# A nanobody against the bacterial phosphocarrier protein HPr

The target was a bacterial phosphocarrier protein of the HPr family: MAEPTVGPGGGGGSAEVAERDVEVVNAEGMHARPSHLFVVTANRFGCEVELGLGDRKVNGKSIMMIMTLAAECGSRLRIRAKGPGASEAVESLVKLVSSGFKA

The starting binder was a nanobody of 115 residues: EVQLVESGGGLVQAGESLRLSCAASGSLSNALEVGWYRQPPGKQREGVAAIVLEDKIVYAESVKGRFAISKANAKNTVYLQMNSLRPEDTAVYYCKVFKGITSYWGQGTQVTVSS

Folding the sequences together gives this model.
Amino acid sequence: MAEPTVGPGGGGGSAEVAERDVEVVNAEGMHARPSHLFVVTANRFGCEVELGLGDRKVNGKSIMMIMTLAAECGSRLRIRAKGPGASEAVESLVKLVSSGFKA
Amino acid sequence: EVQLVESGGGLVQAGESLRLSCAASGSLSNALEVGWYRQPPGKQREGVAAIVLEDKIVYAESVKGRFAISKANAKNTVYLQMNSLRPEDTAVYYCKVFKGITSYWGQGTQVTVSS
């Protein structure tokens, strides 16, 4: 009966929006190499990408901001995208994170 | 176990420079991240500059072109050259090393930039 927490693309407005939660499963968390891989993946899409942890939100295309977030293994991240390709961007980023940053 | 000791902080006027040093008790080789974070008054700690994966240098947008990070592996030391300082750079600056799956932090050094 429970509704999914994230659907495909946002409303019928002028820009596509997508959002999903995902758990960090790699032991090192969102440091150095995982942050780099996240940004490389996010940069393949023209949409804006935001990465959230609790109340904190950072630019998902900035390695330094993602490293500042420093999500540990077991953390639940919120990935939100707005603009062209937002659904595909979120899907790709969720896949990357849930795989433990295996390319 | 890595112990980190920062030095070089102080009070300076806007436009001046400071150089921070961070001495590590162990090797900085194989560290996945060696860098500098800062905590401005009343704000959350934020990343400033880091050397990741041995040779990739990343900066916060607000410090690009003004700050330069480097390390000397032979001395187990990381540096932050801070040029053209602004009042907004006022913060406690922390050295960080991420090695294996562990973050190591220094005690912090205060940098105060007066206008």

The site was mostly helical, formed by the target's Ala32, Arg33, His36, Ile63, Met64, Met67 and Thr68, with Ala27, Glu28 and His31 in loops and Arg56 on a strand. The nanobody's CDR1 and CDR2 lay against the helices, CDR3 covered the loop residues, and the framework reached Arg56 and Thr68. Residues are numbered sequentially along each chain, not by an antibody scheme.

Every structure here was predicted, and every change in binding was judged by a computed score for the interface, with nothing measured at the bench. Each variant was built from and compared with the best design so far, which we will call the reference.

## V52I

We began in CDR2, where the binder's Val52 rested against the target's Ala32 and Met67. The mutation to isoleucine was strongly disfavored by the calculation, and the model could no longer place the binder reliably. One extra carbon may have been too much for this contact in the starting design.

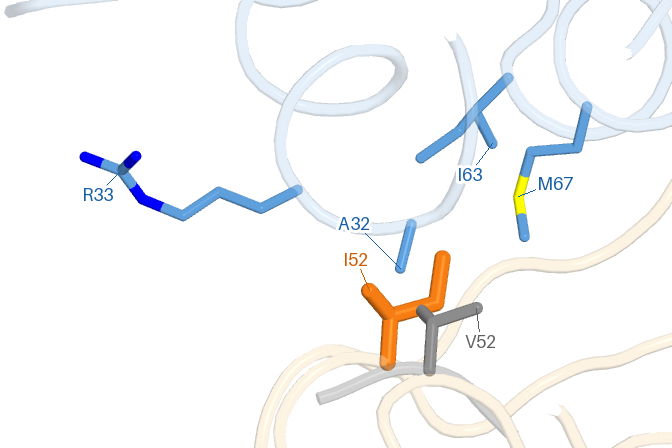
V52I beside the target's Ala32, Arg33, Ile63 and Met67, with the old side chain gray, the new one orange and target residues blue. Throughout, dashed lines are the polar contacts of just the one model drawn; the description keeps to bonds found in a majority of the models.

## K56T and F98W

This variant put threonine in place of Lys56, which lay against the target's His36, and tryptophan in place of CDR3's Phe98, which covered the target's Glu28 and His31. It was far less likely to bind, by the model, and had no dependable structure. Threonine might have been too short or tryptophan too bulky, but the effects could not be separated.

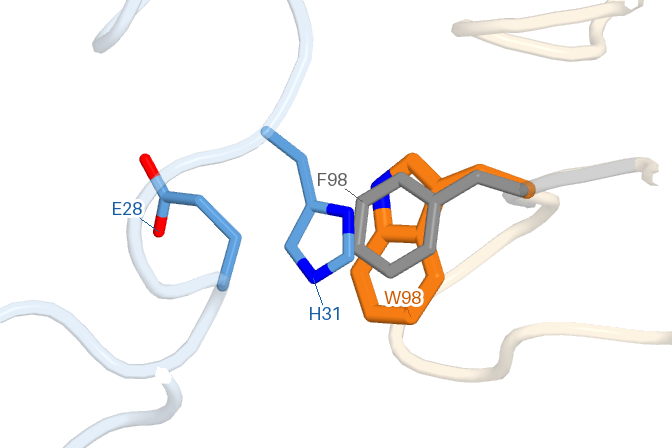
F98W, overlaid on the reference pose, with the target's Glu28 and His31.

## V52L and Y59N

Val52, on the target's Ala32 and Met67, became leucine, while Tyr59, which only grazed the target's Met64, became asparagine. The pair was far inferior by the score, leaving the binder's position uncertain. Leucine branches farther from the backbone than valine and may have fitted poorly, though losing the tyrosine could equally have mattered.

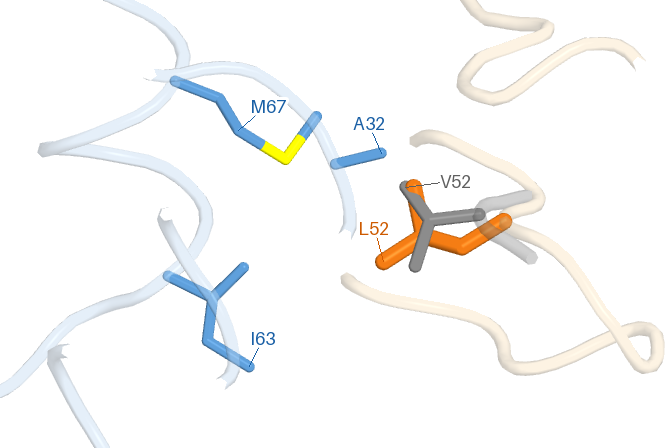
V52L, overlaid on the reference pose, with the target's Ala32, Ile63 and Met67.

## L32A

In CDR1, the binder's Leu32 just brushed the target's Ala32. With alanine there, the nanobody was predicted to bind much more weakly, and no trustworthy complex emerged. So faint a contact did not explain so large a loss.

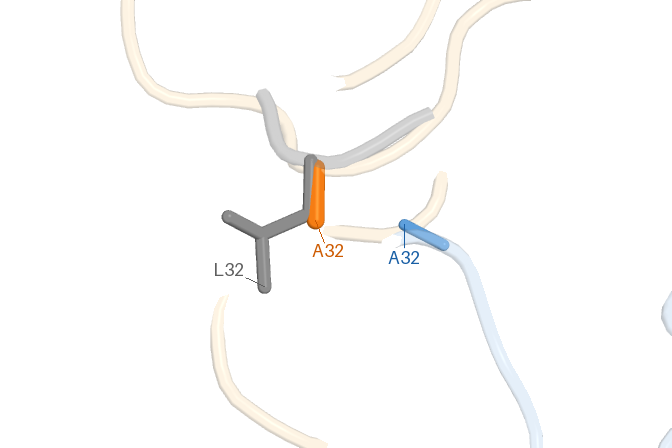
L32A, overlaid on the reference pose, with the target's Ala32.

## F98L

Next, the binder's Phe98 gave up its ring, which sat on the target's Glu28 and His31, for a leucine. The calculation heavily disfavored this variant and settled on no clear arrangement. A flat aromatic face probably suited the histidine and its neighbor better than a smaller, branched chain.

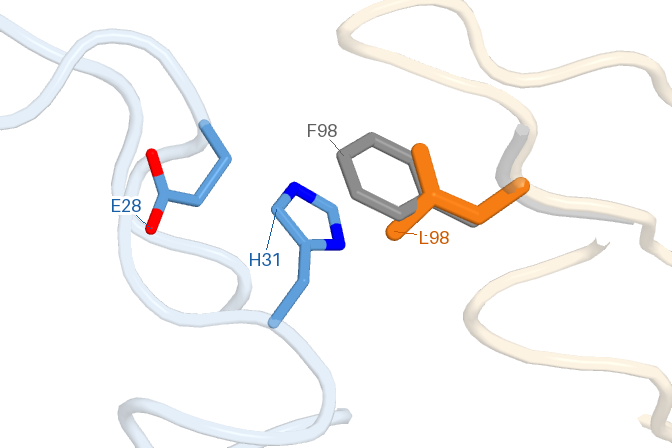
F98L, overlaid on the reference pose, with the target's Glu28 and His31.

## K56L

The binder's Lys56, against the target's His36, was changed to leucine. This variant was predicted to bind more tightly and became the reference. Leucine kept the His36 contact, although the framework's Gln44 stopped packing against the target's Arg56. Plausibly, leucine offered the histidine ring a nonpolar surface without lysine's charge and flexibility.

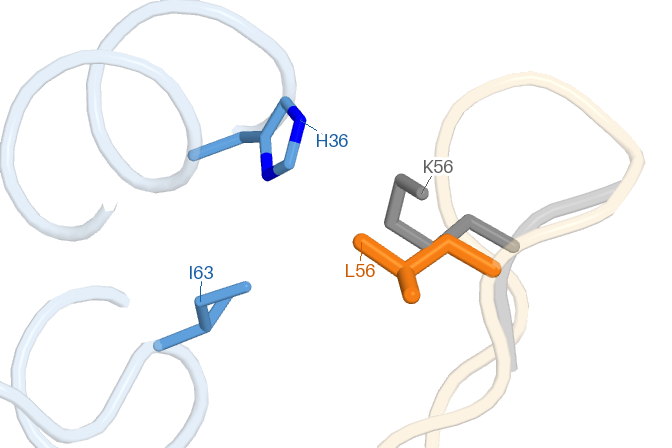
K56L with the target's His36 and Ile63.

## L56F

That new Leu56, on the target's His36, was then enlarged to phenylalanine. The result was inferior by the score, so leucine stayed. The ring reached the target's Ile63 as well as His36, but Gln44 lost its hydrogen bond to the target's Arg56. The extra bulk may have shifted the binder, costing more than the added contact returned.

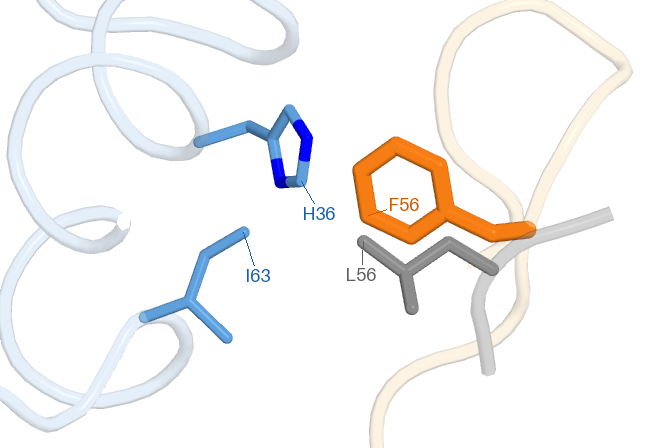
L56F with the target's His36 and Ile63.

## V52I and E54G

Val52, still against the target's Ala32 and Met67, became isoleucine, and Glu54, which had no consistent target contact, became glycine. The calculation favored the pair, and both were carried forward. Ile52 kept valine's partners, Gly54 made no lasting contact, and Gln44 traded its hydrogen bond with the target's Arg56 for packing.

Recall that V52I alone had been strongly disfavored. Glycine may have let CDR2 adjust around the larger side chain, but Leu56 was now present too, and neither new mutation could be credited separately.

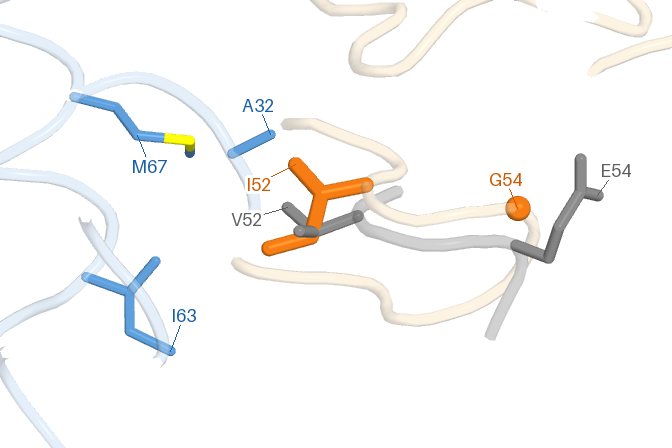
V52I and E54G, shown with the target's Ala32, Ile63 and Met67.

## F98L on the Ile52, Gly54, Leu56 background

In this reference, Phe98 still lay across the target's Glu28 and His31, and leucine again replaced it. Binding was predicted to be much weaker. Leucine held His31 but lost Glu28, and Gln44 no longer packed against the target's Arg56. This supported the idea that the ring was needed to span both loop residues.

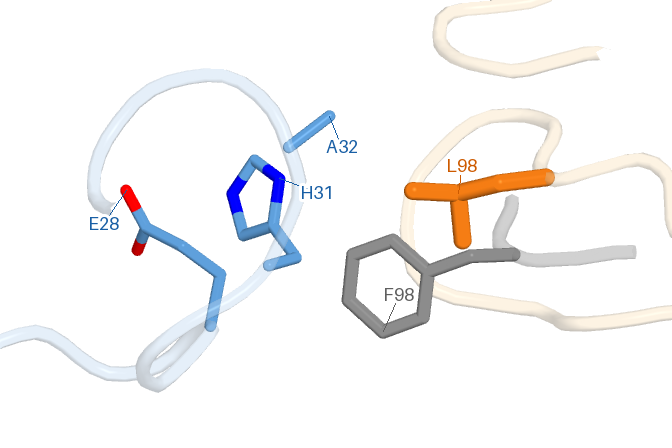
F98L with the target's Glu28, His31 and Ala32.

## I52K

Lysine was substituted for the binder's Ile52, which touched the target's Ala32 and Met67. By the model, this variant was far less likely to bind, and it could not be positioned with any certainty. Burying a charge against those nonpolar side chains would probably have been costly.

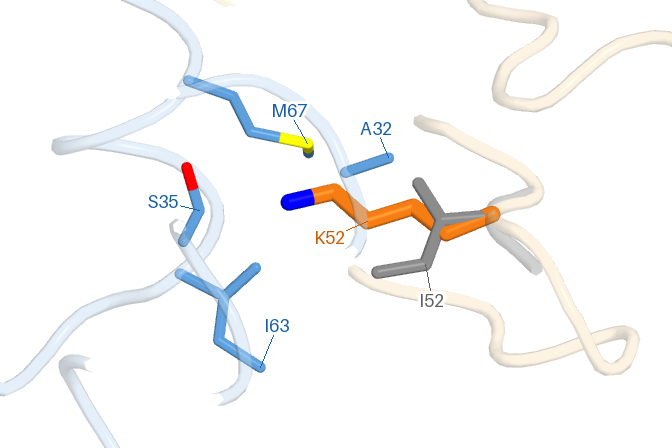
I52K, overlaid on the reference pose, with the target's Ala32, Ser35, Ile63 and Met67.

## V58M

Farther along CDR2, Val58 sat against the target's Ile63 and Met64. Methionine in its place proved far inferior by the score and yielded no reliable complex. Since both residues are nonpolar, the likely problem was shape, with a long, flexible chain replacing a compact one.

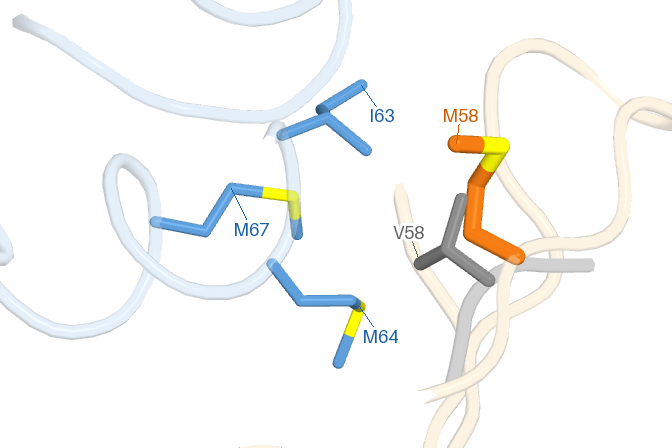
V58M with the target's Ile63, Met64 and Met67.

## F98V and I101D

In CDR3, Phe98, on the target's Glu28 and His31, became valine, and Ile101, on the target's Ala27 and Glu28, became aspartate. The combination was disfavored by the calculation. Val98 held only His31, Asp101 scarcely reached its partners, and the binder's Lys96 lost its hydrogen bond to His31. Reduced coverage and a negative charge near Glu28 could both have contributed. The contacts did not reveal why the penalty was milder than for F98L alone.

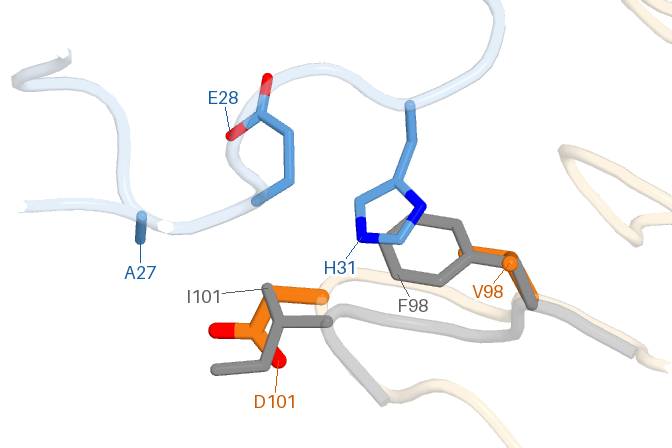
F98V and I101D with the target's Ala27, Glu28 and His31.

## L53N and S103G

The binder's Leu53, then touching the target's Ala32, Arg33 and His36, became asparagine, while Ser103, at the fringe of the target's His31, became glycine. This variant was predicted to bind far more weakly, with no credible placement. Losing leucine's broad nonpolar contact seemed the likelier cause, although glycine might also have loosened CDR3.

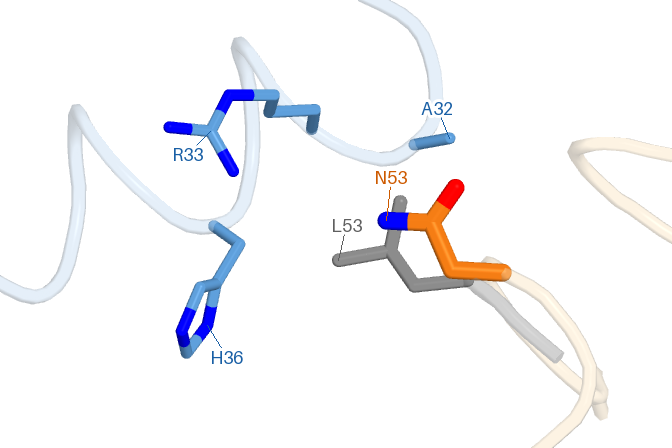
L53N, overlaid on the reference pose, with the target's Ala32, Arg33 and His36.

## I52Q

Back at Ile52, against the target's Ala32 and Met67, the replacement was glutamine. The calculation strongly disfavored it and left the complex unresolved. Glutamine is neutral, so together with lysine it suggested that long, polar side chains suited this spot poorly, charged or not.

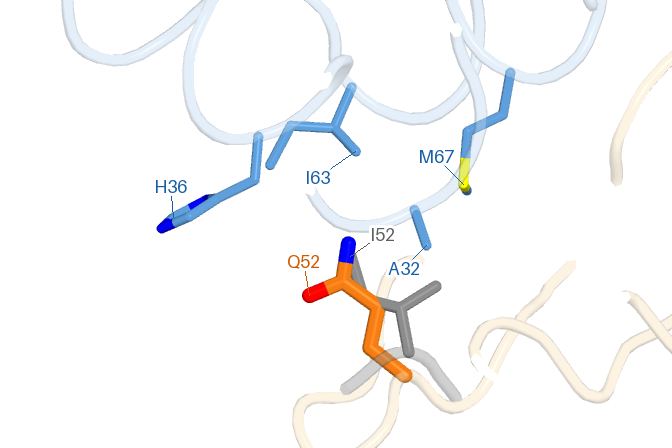
I52Q, overlaid on the reference pose, with the target's Ala32, His36, Ile63 and Met67.

## L32A on the Ile52, Gly54, Leu56 background

The binder's Leu32, still only skimming the target's Ala32, was again cut back to alanine. This time the variant was superior by the score, and it became the reference. The alanine made similarly faint contact, while packing was lost between Gln44 and the target's Arg56, and between Val58 and the target's Met64. Nothing in those contacts accounted for the gain. The reversal presumably arose from the intervening CDR2 mutations, perhaps through how the loops fitted together.

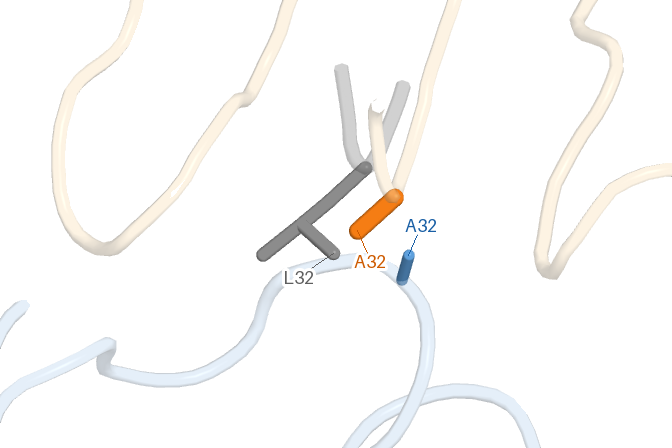
L32A with the target's Ala32.

## A50M

The binder's Ala50, which lightly touched the target's Met64 and Met67, was extended to methionine. The model rated this variant less likely to bind. Met50 packed against both methionines and Val58 regained Met64, but Leu56 came away from the target's His36. Filling that space may have tilted CDR2 off a more valuable contact.

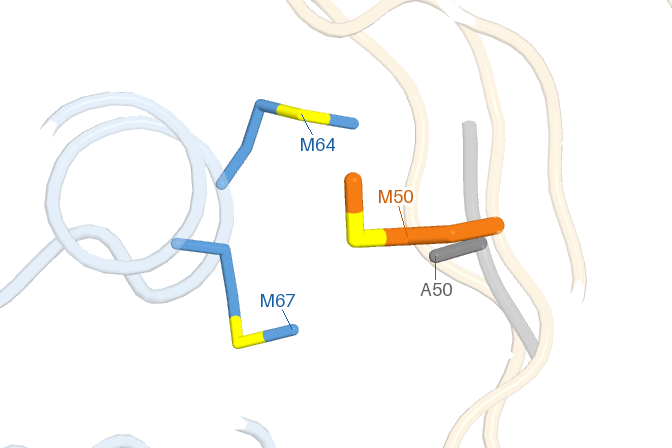
A50M with the target's Met64 and Met67.

## E33P

In CDR1, Glu33 lay against the target's Met67. Changing it to proline gave much weaker predicted binding and no well-defined complex. Proline restricts the backbone and lacks an amide hydrogen, so it may have distorted the binder as well as removing glutamate's reach.

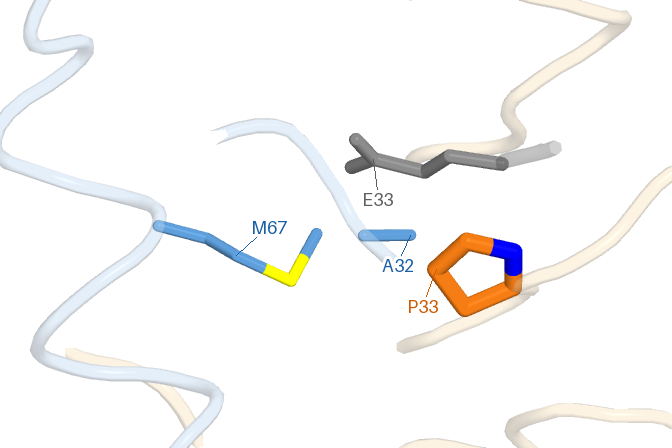
E33P with the target's Ala32 and Met67.

## L53V

Leu53, now resting on the target's Arg33 and His36, was shortened to valine. The variant was far inferior by the score. Valine only grazed Arg33 and missed His36, and Val58's renewed contact with the target's Met64 did not compensate. Nonpolar character was apparently insufficient without leucine's length.

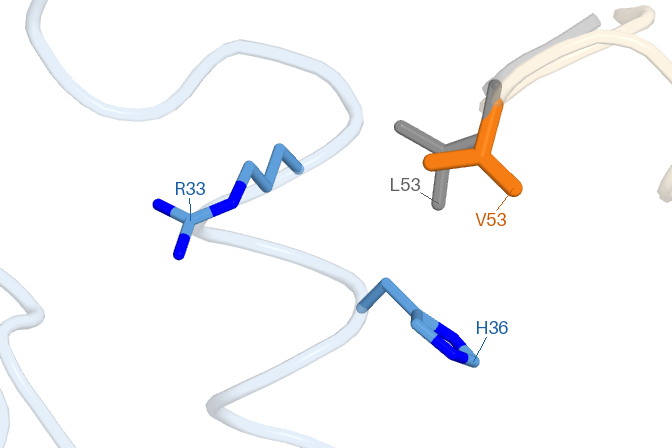
L53V with the target's Arg33 and His36.

## I101H

Histidine replaced the binder's Ile101, which covered the target's Ala27 and Glu28. The calculation disfavored the mutation. His101 kept only a light touch on Glu28, and Leu56 lost the target's His36, though Val58 regained Met64. The polar ring probably fitted this patch less well than isoleucine.

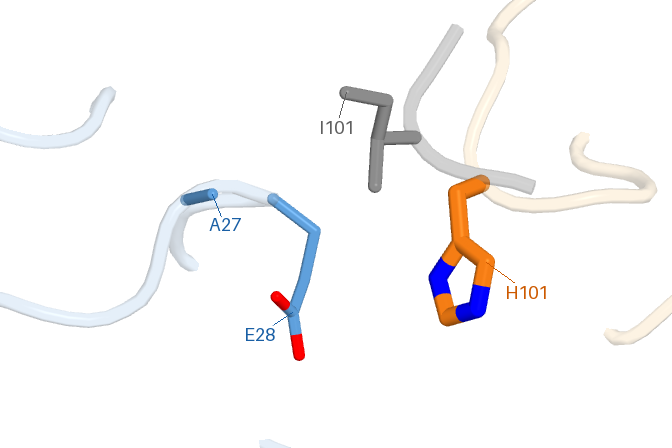
I101H with the target's Ala27 and Glu28.

## The resulting design

The best design overall carried L32A, V52I, E54G and K56L: EVQLVESGGGLVQAGESLRLSCAASGSLSNAAEVGWYRQPPGKQREGVAAIILGDLIVYAESVKGRFAISKANAKNTVYLQMNSLRPEDTAVYYCKVFKGITSYWGQGTQVTVSS

It was predicted to bind much more tightly than the starting nanobody, and its interface was modelled with confidence.

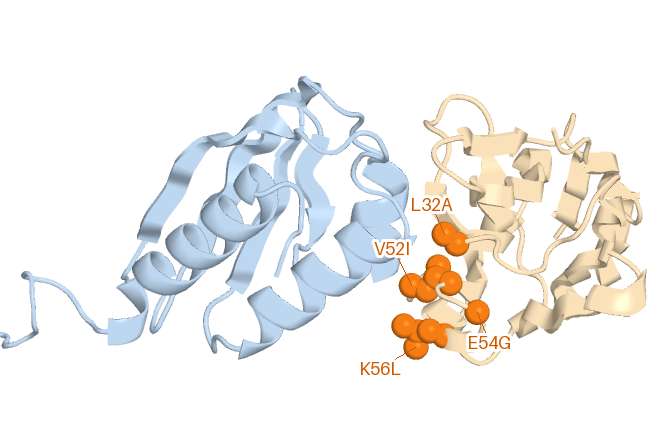
The whole final complex, with the target pale blue, the binder pale orange and the side chains that differ from the start as orange spheres.

## What this target wanted from a binder

On the helices, the predictions favored nonpolar side chains of closely matched size. The binder's Ile52 met the target's Ala32 and Met67, Leu53 spanned Arg33 and His36, Leu56 also lay on His36, and a compact Val58 met Ile63. On the target's loop, they favored an aromatic Phe98 across Glu28 and His31, with a nonpolar Ile101 over Ala27 and Glu28.

The binder's Glu33 also rested on the target's Met67. Hydrogen bonds ran from Lys96 to the target's His31, from Gln44 to its Arg56, and from the Gly47 backbone to its Thr68, although those donors and acceptors were never mutated.

The predictions argued against polar residues at binder positions 52 and 101, shorter side chains at 53 and 98, proline at 33, and added bulk at 50, 56 and 58, even where that bulk made new contacts. Context mattered as well: Ile52 and Ala32 in the binder were each strongly disfavored alone in the starting design, and were favored only alongside other CDR2 mutations.